Interviewer: The target is the molybdopterin synthase sulfur carrier subunit: MFLHCKLIMNSSGCRSSEVKGNTVRTCDREECVYSRAAFMKSEVLVLYFAKSAELTGIKSETISVQSELSTLQLWQELEKLHPKLSAVRDQVVLAVRQEYVSLGDQRVILRDGDEVAIIPPLSGG

The starting nanobody, numbered sequentially along its chain, is: QLQLVESGGGLVQAGGSMRLSCAASRNIEDLNMGWHRQAPGKQRELVAKIIYEGTLYADSVKGRFTISRDNTKNTVYLQMNSLKVEDTAVYYCAAGESLLPEPYWGQGTQVTVSS

Co-folded model of the target and the binder:
């Protein structure tokens, strides 16, 4: 299911509504209709290694997150659940489906059952 | 060198229950364990996964199936309740280390749900 998405600028005058299971934001200048895939949630298995396991107190958990998001947005969702993770934010690498990604604007698509690993660096190497 | 042996499959009526077992040849405590299934003419699909505290289920089985494990017996279980004809498939146990793409597979066990 593909939707045409115009650039969304400042959210002034914006409102949200649903059309056929999609969230639609209508703004004064342009509108963006999120596809069902874009705001759909996926259940992913998060693995915490080394310092991140210490900071969270667990080695794994299942979370529900937006299926399509940036790697930074994904990290921010994890920080909401485990605020202490901020201690390794600048050093951590994520792996999505065994493929390393750095935090930033890079977009990832998550599917149900995907694994996301939180991999802090080896300290002092 | 990990061997997985499934058991517990067979014929069951719709609405019934069945428990699959997967015995591993070594300790599974740190392994990513799971069940997949393949119906005739379809691709193999994930049913459930377990590693440490985390479990995950396919939408089609949520609320009906439960994955669990007993690390002292090196065994993973799949409790299947409220079975439907659509659950008919060969069920495979899978195990692997995190971040490794090539899991070990069992031979599979047939589950047939009759109406």
């Amino acid at each position: 299911m593909f939707l045409h998405c115009k650039l969304i600028m400042n959210s002034s005058g914006c409102r949200s509504s649903e059309v056929k299971g999609n969230t639609v934001r209508t703004c004064d200048r342009e509108e963006c209709v999120y596809s069902r895939a874009a705001f759909m949630k996926s259940e992913v298995l998060v693995l915490y290694f080394a310092k991140s396991a210490e900071l969270t107190g667990i080695k794994s958990e299942t979370i529900s997150v937006q299926s399509e998001l940036s790697t930074l947005q994904l990290w921010q969702e994890l920080e909401k659940l485990h605020p202490k993770l901020s201690a390794v934010r600048d050093q951590v690498v994520l792996a999505v489906r065994q493929e390393y990604v750095s935090l930033g604007d890079q977009r990832v698509i998550l599917r149900d059952g995907d694994e996301v690993a939180i991999i802090p660096p080896l300290s002092g190497g | 060198q990990l061997q997985l042996v499934e058991s517990g499959g067979g014929l069951v009526q719709a609405g019934g229950s069945m428990r699959l077992s997967c015995a591993a040849s070594r300790n599974i405590e740190d392994l990513n364990m799971g069940w997949h299934r393949q119906a005739p003419g379809k691709q193999r699909e994930l049913v459930a996964k377990i590693i440490y505290e985390g479990t995950l289920y396919a939408d089609s089985v949520k609320g009906r199936f439960t994955i669990s494990r007993d690390n002292t017996k090196n065994t993973v279980y799949l409790q299947m309740n409220s079975l439907k004809v659509e659950d008919t498939a060969v069920y495979y146990c899978a195990a692997g280390e995190s971040l490794l793409p090539e899991p070990y597979w069992g031979q599979g066990t047939q589950v047939t749900v009759s109406s």

Designer: Everything said here about structures and binding comes from computational prediction rather than measurement.

Interviewer: The first variant makes Y52R and G54L in the binder's CDR2. What happens?

Designer: Tyr52 lies against target Lys59 and Ser60, and the Gly54 backbone hydrogen-bonds to Ser60. Predicted binding is reduced, and no reliable binding arrangement emerges. Either change could be responsible, and the starting design remains the parent.

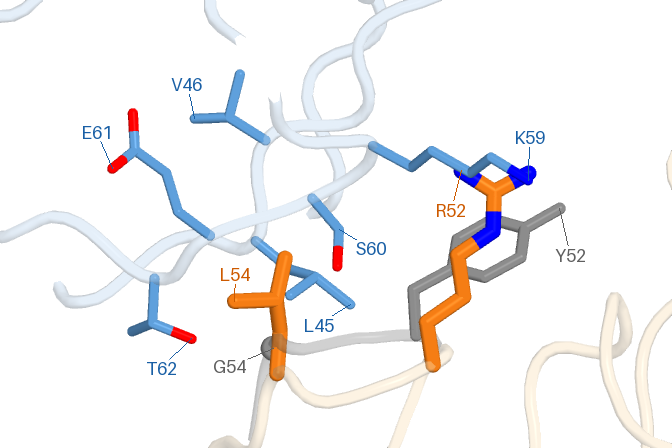
G54L and Y52R overlaid on the parent's pose near target Lys59, Ser60 and Glu61, with old side chains gray, new ones orange and target residues blue. In every panel, a dashed line is a polar contact in that particular model; the text counts only contacts that most of the models share.

Interviewer: What about L56Y, in the same loop?

Designer: Leu56 touches target Val44 and Gly113. This change greatly improves predicted binding and is kept. Tyr56 meets target Glu43, Leu45, Asp112 and Gly113, while binder Leu99 gains contact with target Ile119. The broad ring probably covers this patch better.

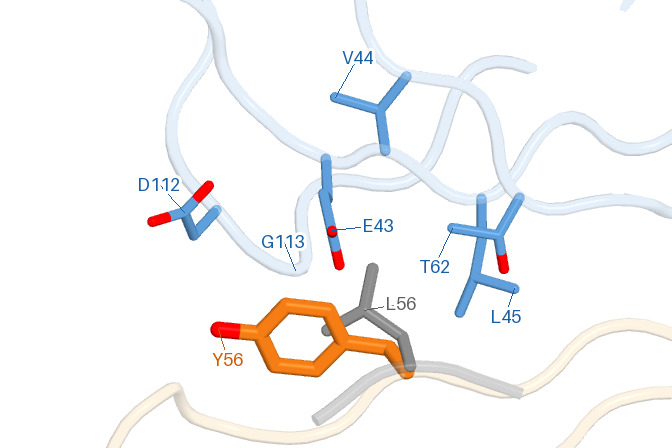
L56Y among target Glu43, Leu45, Asp112 and Gly113.

Interviewer: And K49T with P101L?

Designer: Lys49 in CDR2 rests on target Leu45, forms a salt bridge with Glu115 and hydrogen-bonds to the Gly113 backbone. Pro101 in CDR3 grazes target Gln98. Predicted binding is sharply reduced, with no dependable pose. Losing lysine's charge and reach is a plausible cause, though the proline change may contribute.

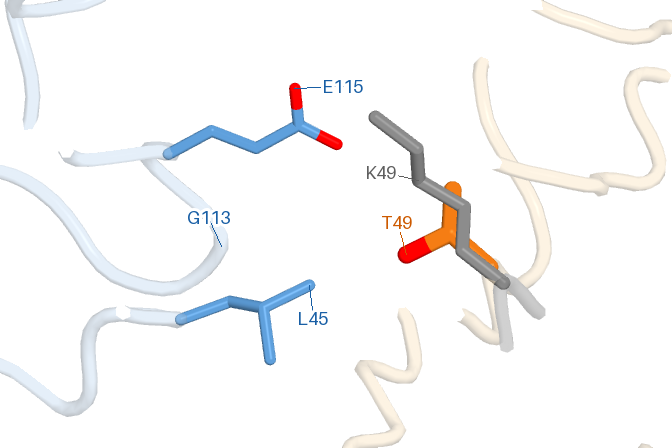
K49T near target Leu45, Gly113 and Glu115.

Interviewer: How do E53R and L99K fare?

Designer: Binder Glu53 touches target Ile58 and hydrogen-bonds with Lys59 and Ser60, while Leu99 in CDR3 contacts target Ile119. The pair greatly reduces predicted binding and leaves the binder's placement uncertain. Positive charge may be unwelcome beside target Lys59, against hydrophobic Ile119, or both.

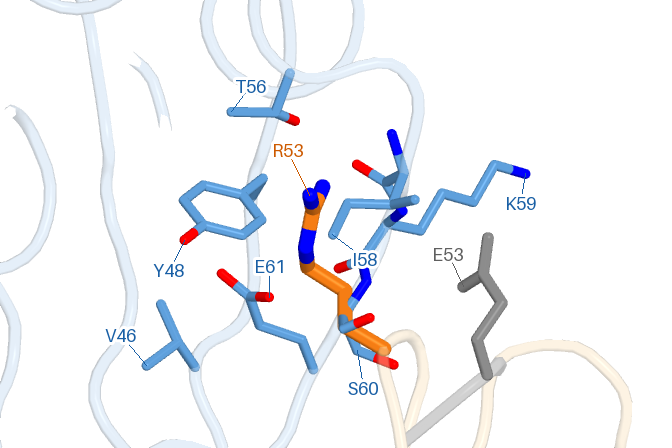
E53R overlaid on the parent's pose near target Ile58, Lys59 and Ser60.

Interviewer: What does G96R do in CDR3?

Designer: Gly96 has no consistent contact with the target. Predicted binding is much improved, making this variant the parent. Arg96 forms a salt bridge with target Glu115, so the gain likely comes from giving that acid a second positive partner alongside binder Lys49.

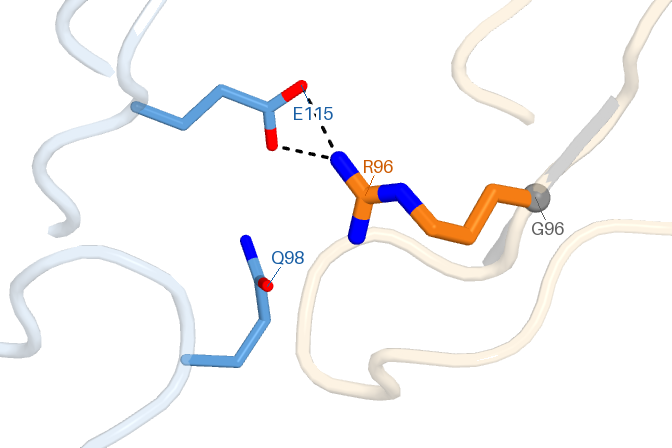
G96R near target Gln98 and Glu115.

Interviewer: What about G54L on its own?

Designer: Gly54 bonds through its backbone to target Ser60. With leucine, predicted binding is greatly reduced, and no convincing complex forms. The binder backbone runs close to a target strand here, probably leaving too little room for a bulky side chain.

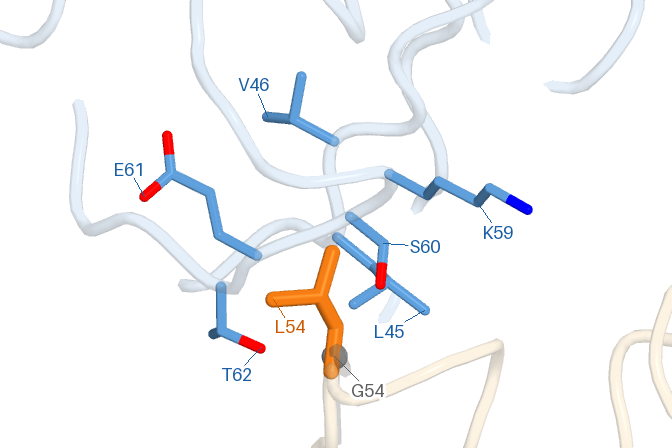
G54L overlaid on the parent's pose near target Ser60, Glu61 and Thr62.

Interviewer: And G54N, replacing that same glycine?

Designer: Again, predicted binding is greatly reduced. Asn54 hydrogen-bonds to target Ser60 and Thr62 and touches Glu61. However, binder Ile51 loses its contact with target Leu45 and its backbone bond to Ser60, and binder Glu53 leaves target Ile58. Accommodating asparagine seems to cost its neighbours more than the new bonds repay.

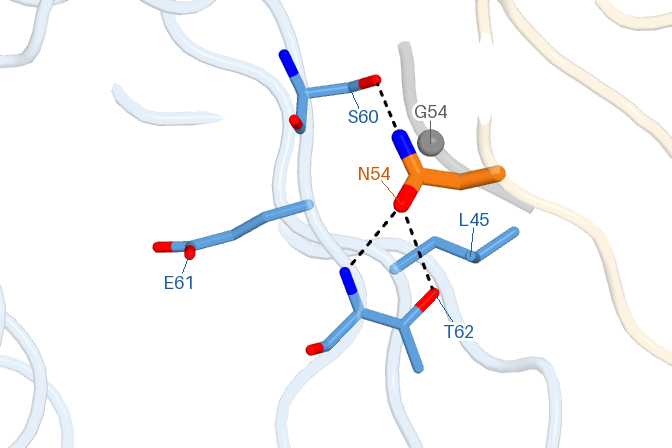
G54N beside target Ser60, Glu61 and Thr62.

Interviewer: How does R96K compare with the parent?

Designer: Arg96 pairs with target Glu115. Lysine strongly reduces predicted binding even though it keeps the salt bridge, so the contacts do not explain the result. Arginine's longer reach and forked tip may offer better geometry.

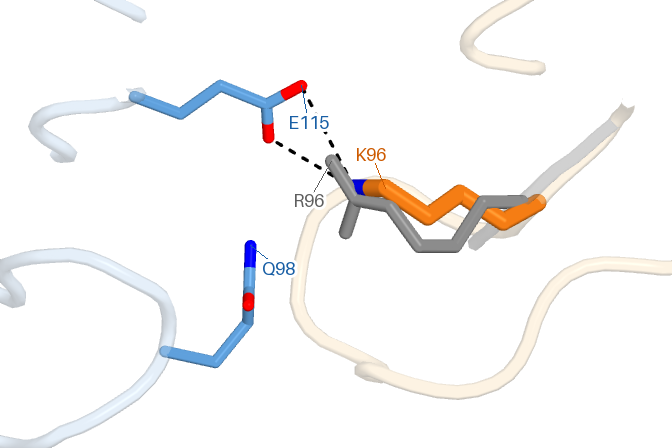
R96K near target Gln98 and Glu115.

Interviewer: What happens with N32A and G54A together?

Designer: Asn32 in CDR1 hydrogen-bonds to target Glu115, and Gly54 to target Ser60. Predicted binding is improved, and both changes carry forward. Ala54 keeps the backbone bond and nestles against target Ser60 and Glu61. Ala32 only brushes Glu115, which now packs against binder Ile51 instead of Lys49. A methyl group may fit at 54 where larger groups do not, but either change could account for the gain.

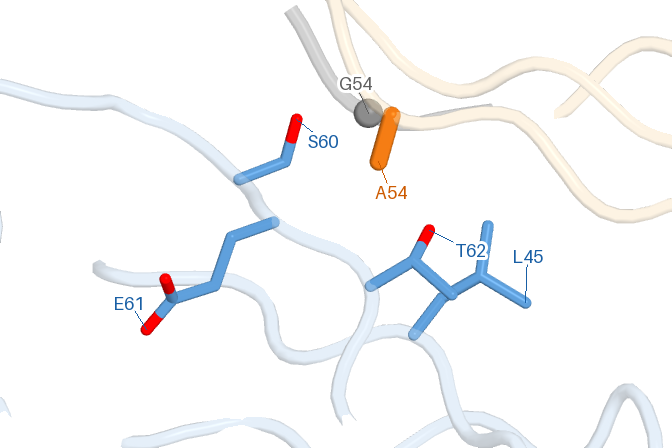
G54A beside target Ser60, Glu61 and Thr62.

Interviewer: And Y52F with S98D?

Designer: Tyr52 contacts target Lys59 and Ser60, while Ser98 in CDR3 skims target Leu47, Phe49, Gln98 and Glu115. The result is a large reduction in predicted binding. Phe52 keeps tyrosine's contacts, and Asp98 meets target Phe49 as binder Leu99 loses it. An acid may suit this hydrophobic spot near Glu115 poorly, although the missing tyrosine hydroxyl could also matter.

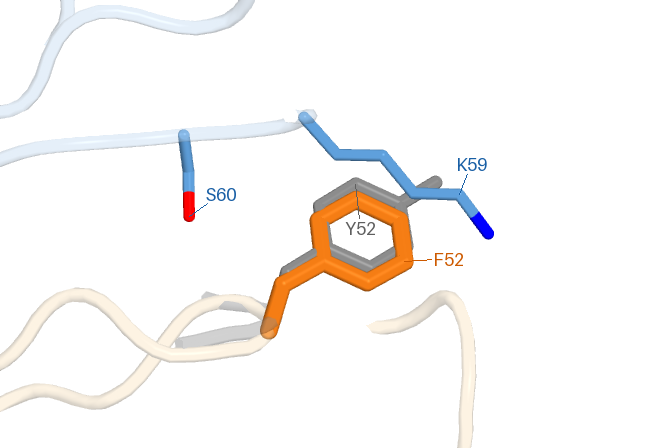
Y52F beside target Lys59 and Ser60.

Interviewer: What about Y56F and L100I?

Designer: Tyr56 covers target Glu43, Leu45, Asp112 and Gly113, and Leu100 hardly reaches target Gln98. Predicted binding is essentially unchanged, so the parent stays. Both replacements keep those contacts, and binder Pro101 settles against Gln98. The hydroxyl at 56 appears dispensable.

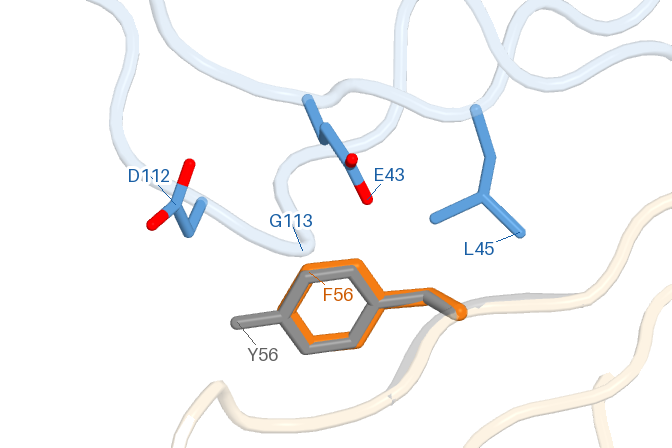
Y56F among target Glu43, Leu45, Asp112 and Gly113.

Interviewer: What if Y56G takes the ring off that patch?

Designer: Predicted binding is greatly reduced, with no trustworthy pose. Glycine has no side chain to cover target Leu45 and its surroundings, which suggests that the ring's packing helps anchor the binder.

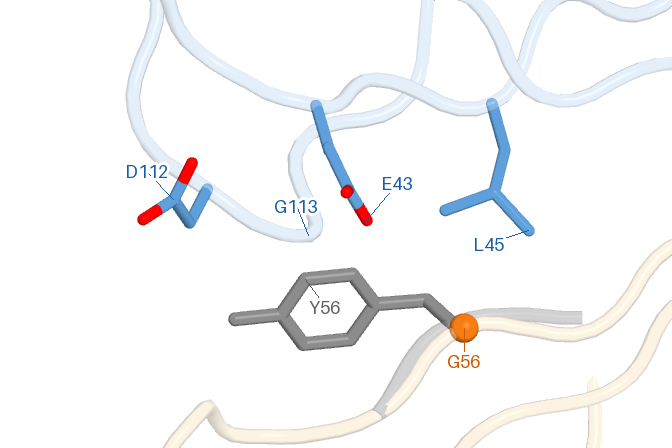
Y56G overlaid on the parent's pose near target Glu43, Leu45, Asp112 and Gly113.

Interviewer: How about I51L with E53S?

Designer: Ile51 sits against target Leu45, Leu47 and Glu115. Glu53 hydrogen-bonds to the backbone of target Lys59, and both binder residues bond to Ser60. These changes reduce predicted binding. Leu51 retains only Leu47 and the Ser60 bond, while Ser53 scarcely touches Ser60. Binder Tyr52 picks up target Leu47, apparently too little to compensate.

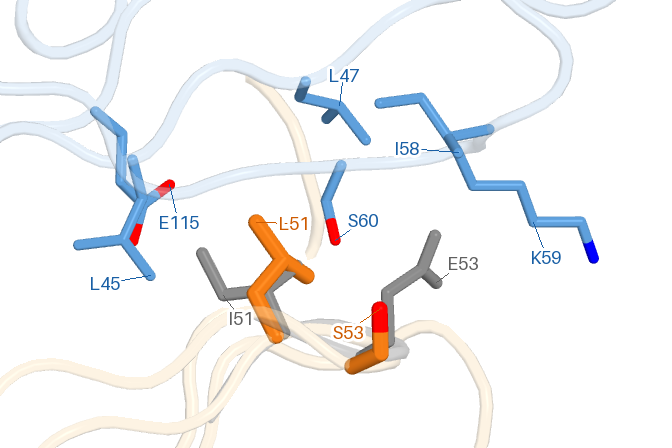
I51L and E53S near target Leu45, Leu47, Lys59 and Ser60.

Interviewer: And I51T with L99A?

Designer: Ile51 has those same contacts, and Leu99 lies on target Phe49 and Ile119. Here predicted binding is much reduced, and the binder cannot be placed with confidence. Both changes remove hydrophobic bulk facing the target's strands, a likely cause, though their effects cannot be separated.

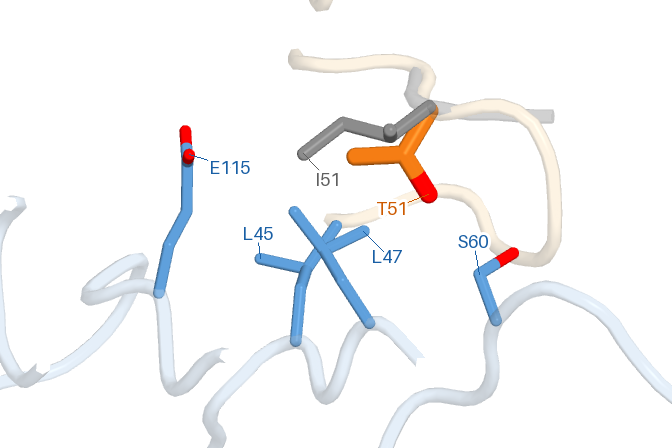
I51T overlaid on the parent's pose near target Leu45, Leu47 and Glu115.

Interviewer: What does Y56I do?

Designer: Tyr56 spans target Glu43 and Leu45 on a strand and Asp112 and Gly113 in a loop. Predicted binding is reduced. Ile56 keeps all but Asp112, and binder Glu53 loses its hydrogen bonds to target Lys59 and Ser60. A shorter, branched side chain seems only a partial substitute for a flat ring.

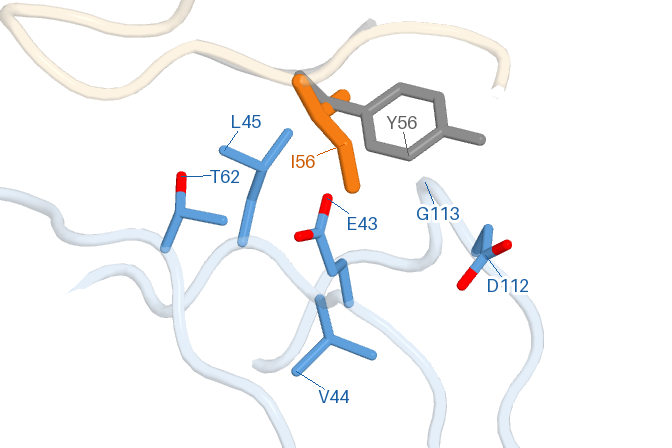
Y56I among target Glu43, Leu45, Asp112 and Gly113.

Interviewer: What happens when Y56F comes with S98L?

Designer: Tyr56 occupies that same patch, and Ser98 makes only glancing contacts, including target Leu47 and Phe49. The pair improves predicted binding and becomes the parent. Phe56 preserves the ring's contacts, while Leu98 packs against Leu47 and Phe49. Since Y56F with L100I makes little difference, leucine's hydrophobic fit is the likelier explanation, though no variant isolates it.

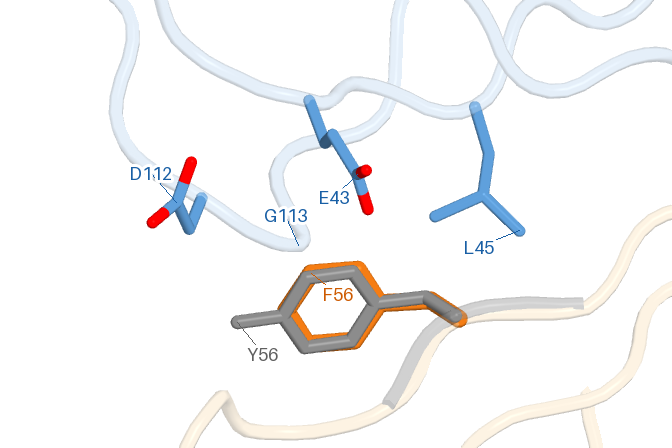
Y56F beside target Glu43, Leu45, Asp112 and Gly113.

Interviewer: And T55Q in CDR2?

Designer: Thr55 hydrogen-bonds through its backbone to target Thr62. Predicted binding stays about the same, and the change is not kept. Gln55 makes the same bond, which presumably depends little on the side chain.

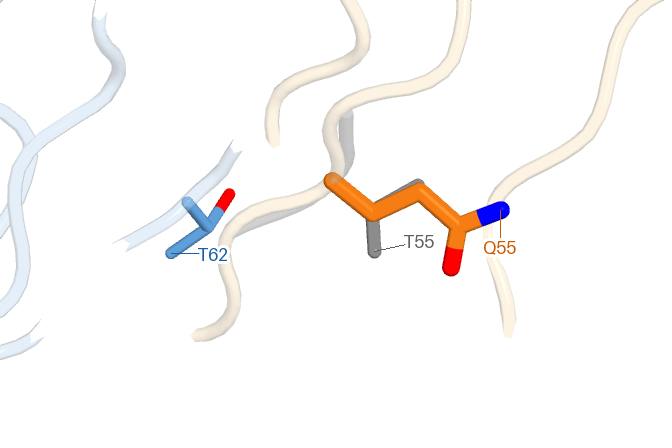
T55Q beside target Thr62.

Interviewer: How do F56H and L98Y fare?

Designer: Phe56 covers the patch around target Leu45, and Leu98 contacts target Leu47 and Phe49. Predicted binding is sharply reduced. Both replacements keep their contacts, and His56 adds a hydrogen bond to target Glu43, but binder Leu99 loses Phe49. Tyrosine may crowd that leucine, or histidine may be too polar for its patch.

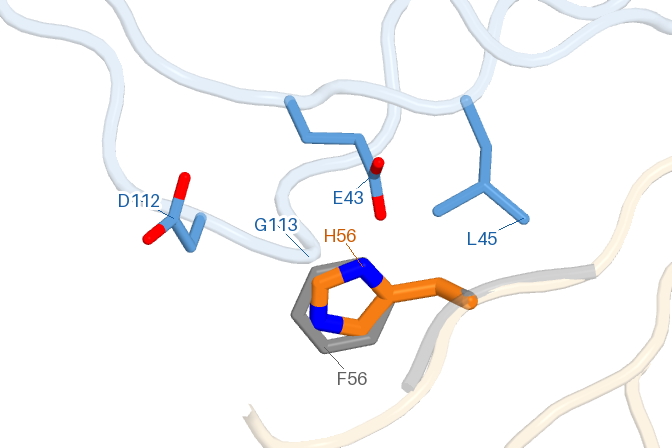
F56H among target Glu43, Leu45, Asp112 and Gly113.

Interviewer: Which design ranks highest overall?

Designer: The one carrying N32A, G54A, L56F, G96R and S98L relative to the start. Its predicted binding is greatly improved, and its interface is modelled with confidence.

Its sequence is: QLQLVESGGGLVQAGGSMRLSCAASRNIEDLAMGWHRQAPGKQRELVAKIIYEATFYADSVKGRFTISRDNTKNTVYLQMNSLKVEDTAVYYCAARELLLPEPYWGQGTQVTVSS

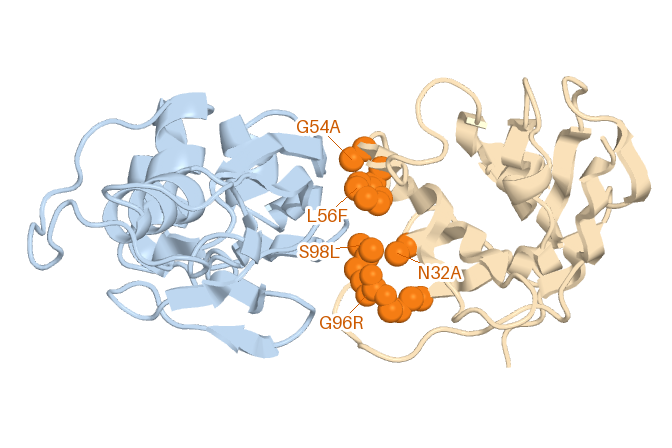
The whole final complex, with the target pale blue, the binder pale orange and side chains that differ from the start as orange spheres.

Interviewer: What does this target want from a binder?

Designer: The predictions favor a CDR2 whose backbone hydrogen-bonds to target Ser60 and Thr62, with alanine or glycine at binder position 54. They favor phenylalanine or tyrosine at 56, covering target Glu43, Leu45, Asp112 and Gly113, and arginine at 96, joining binder Lys49 at target Glu115. Hydrophobic Ile51, Leu98 and Leu99 on the binder cover target Leu45, Leu47, Phe49 and Ile119, although the evidence for those three and Lys49 comes from paired changes.

They disfavor leucine or asparagine at 54, losing the ring at 56, and lysine at 96. Less certainly, they argue against charged residues at 98 and 99 or less hydrophobic bulk at 51 and 99. An extra hydrogen bond is not expected to help if it disturbs the packing around it.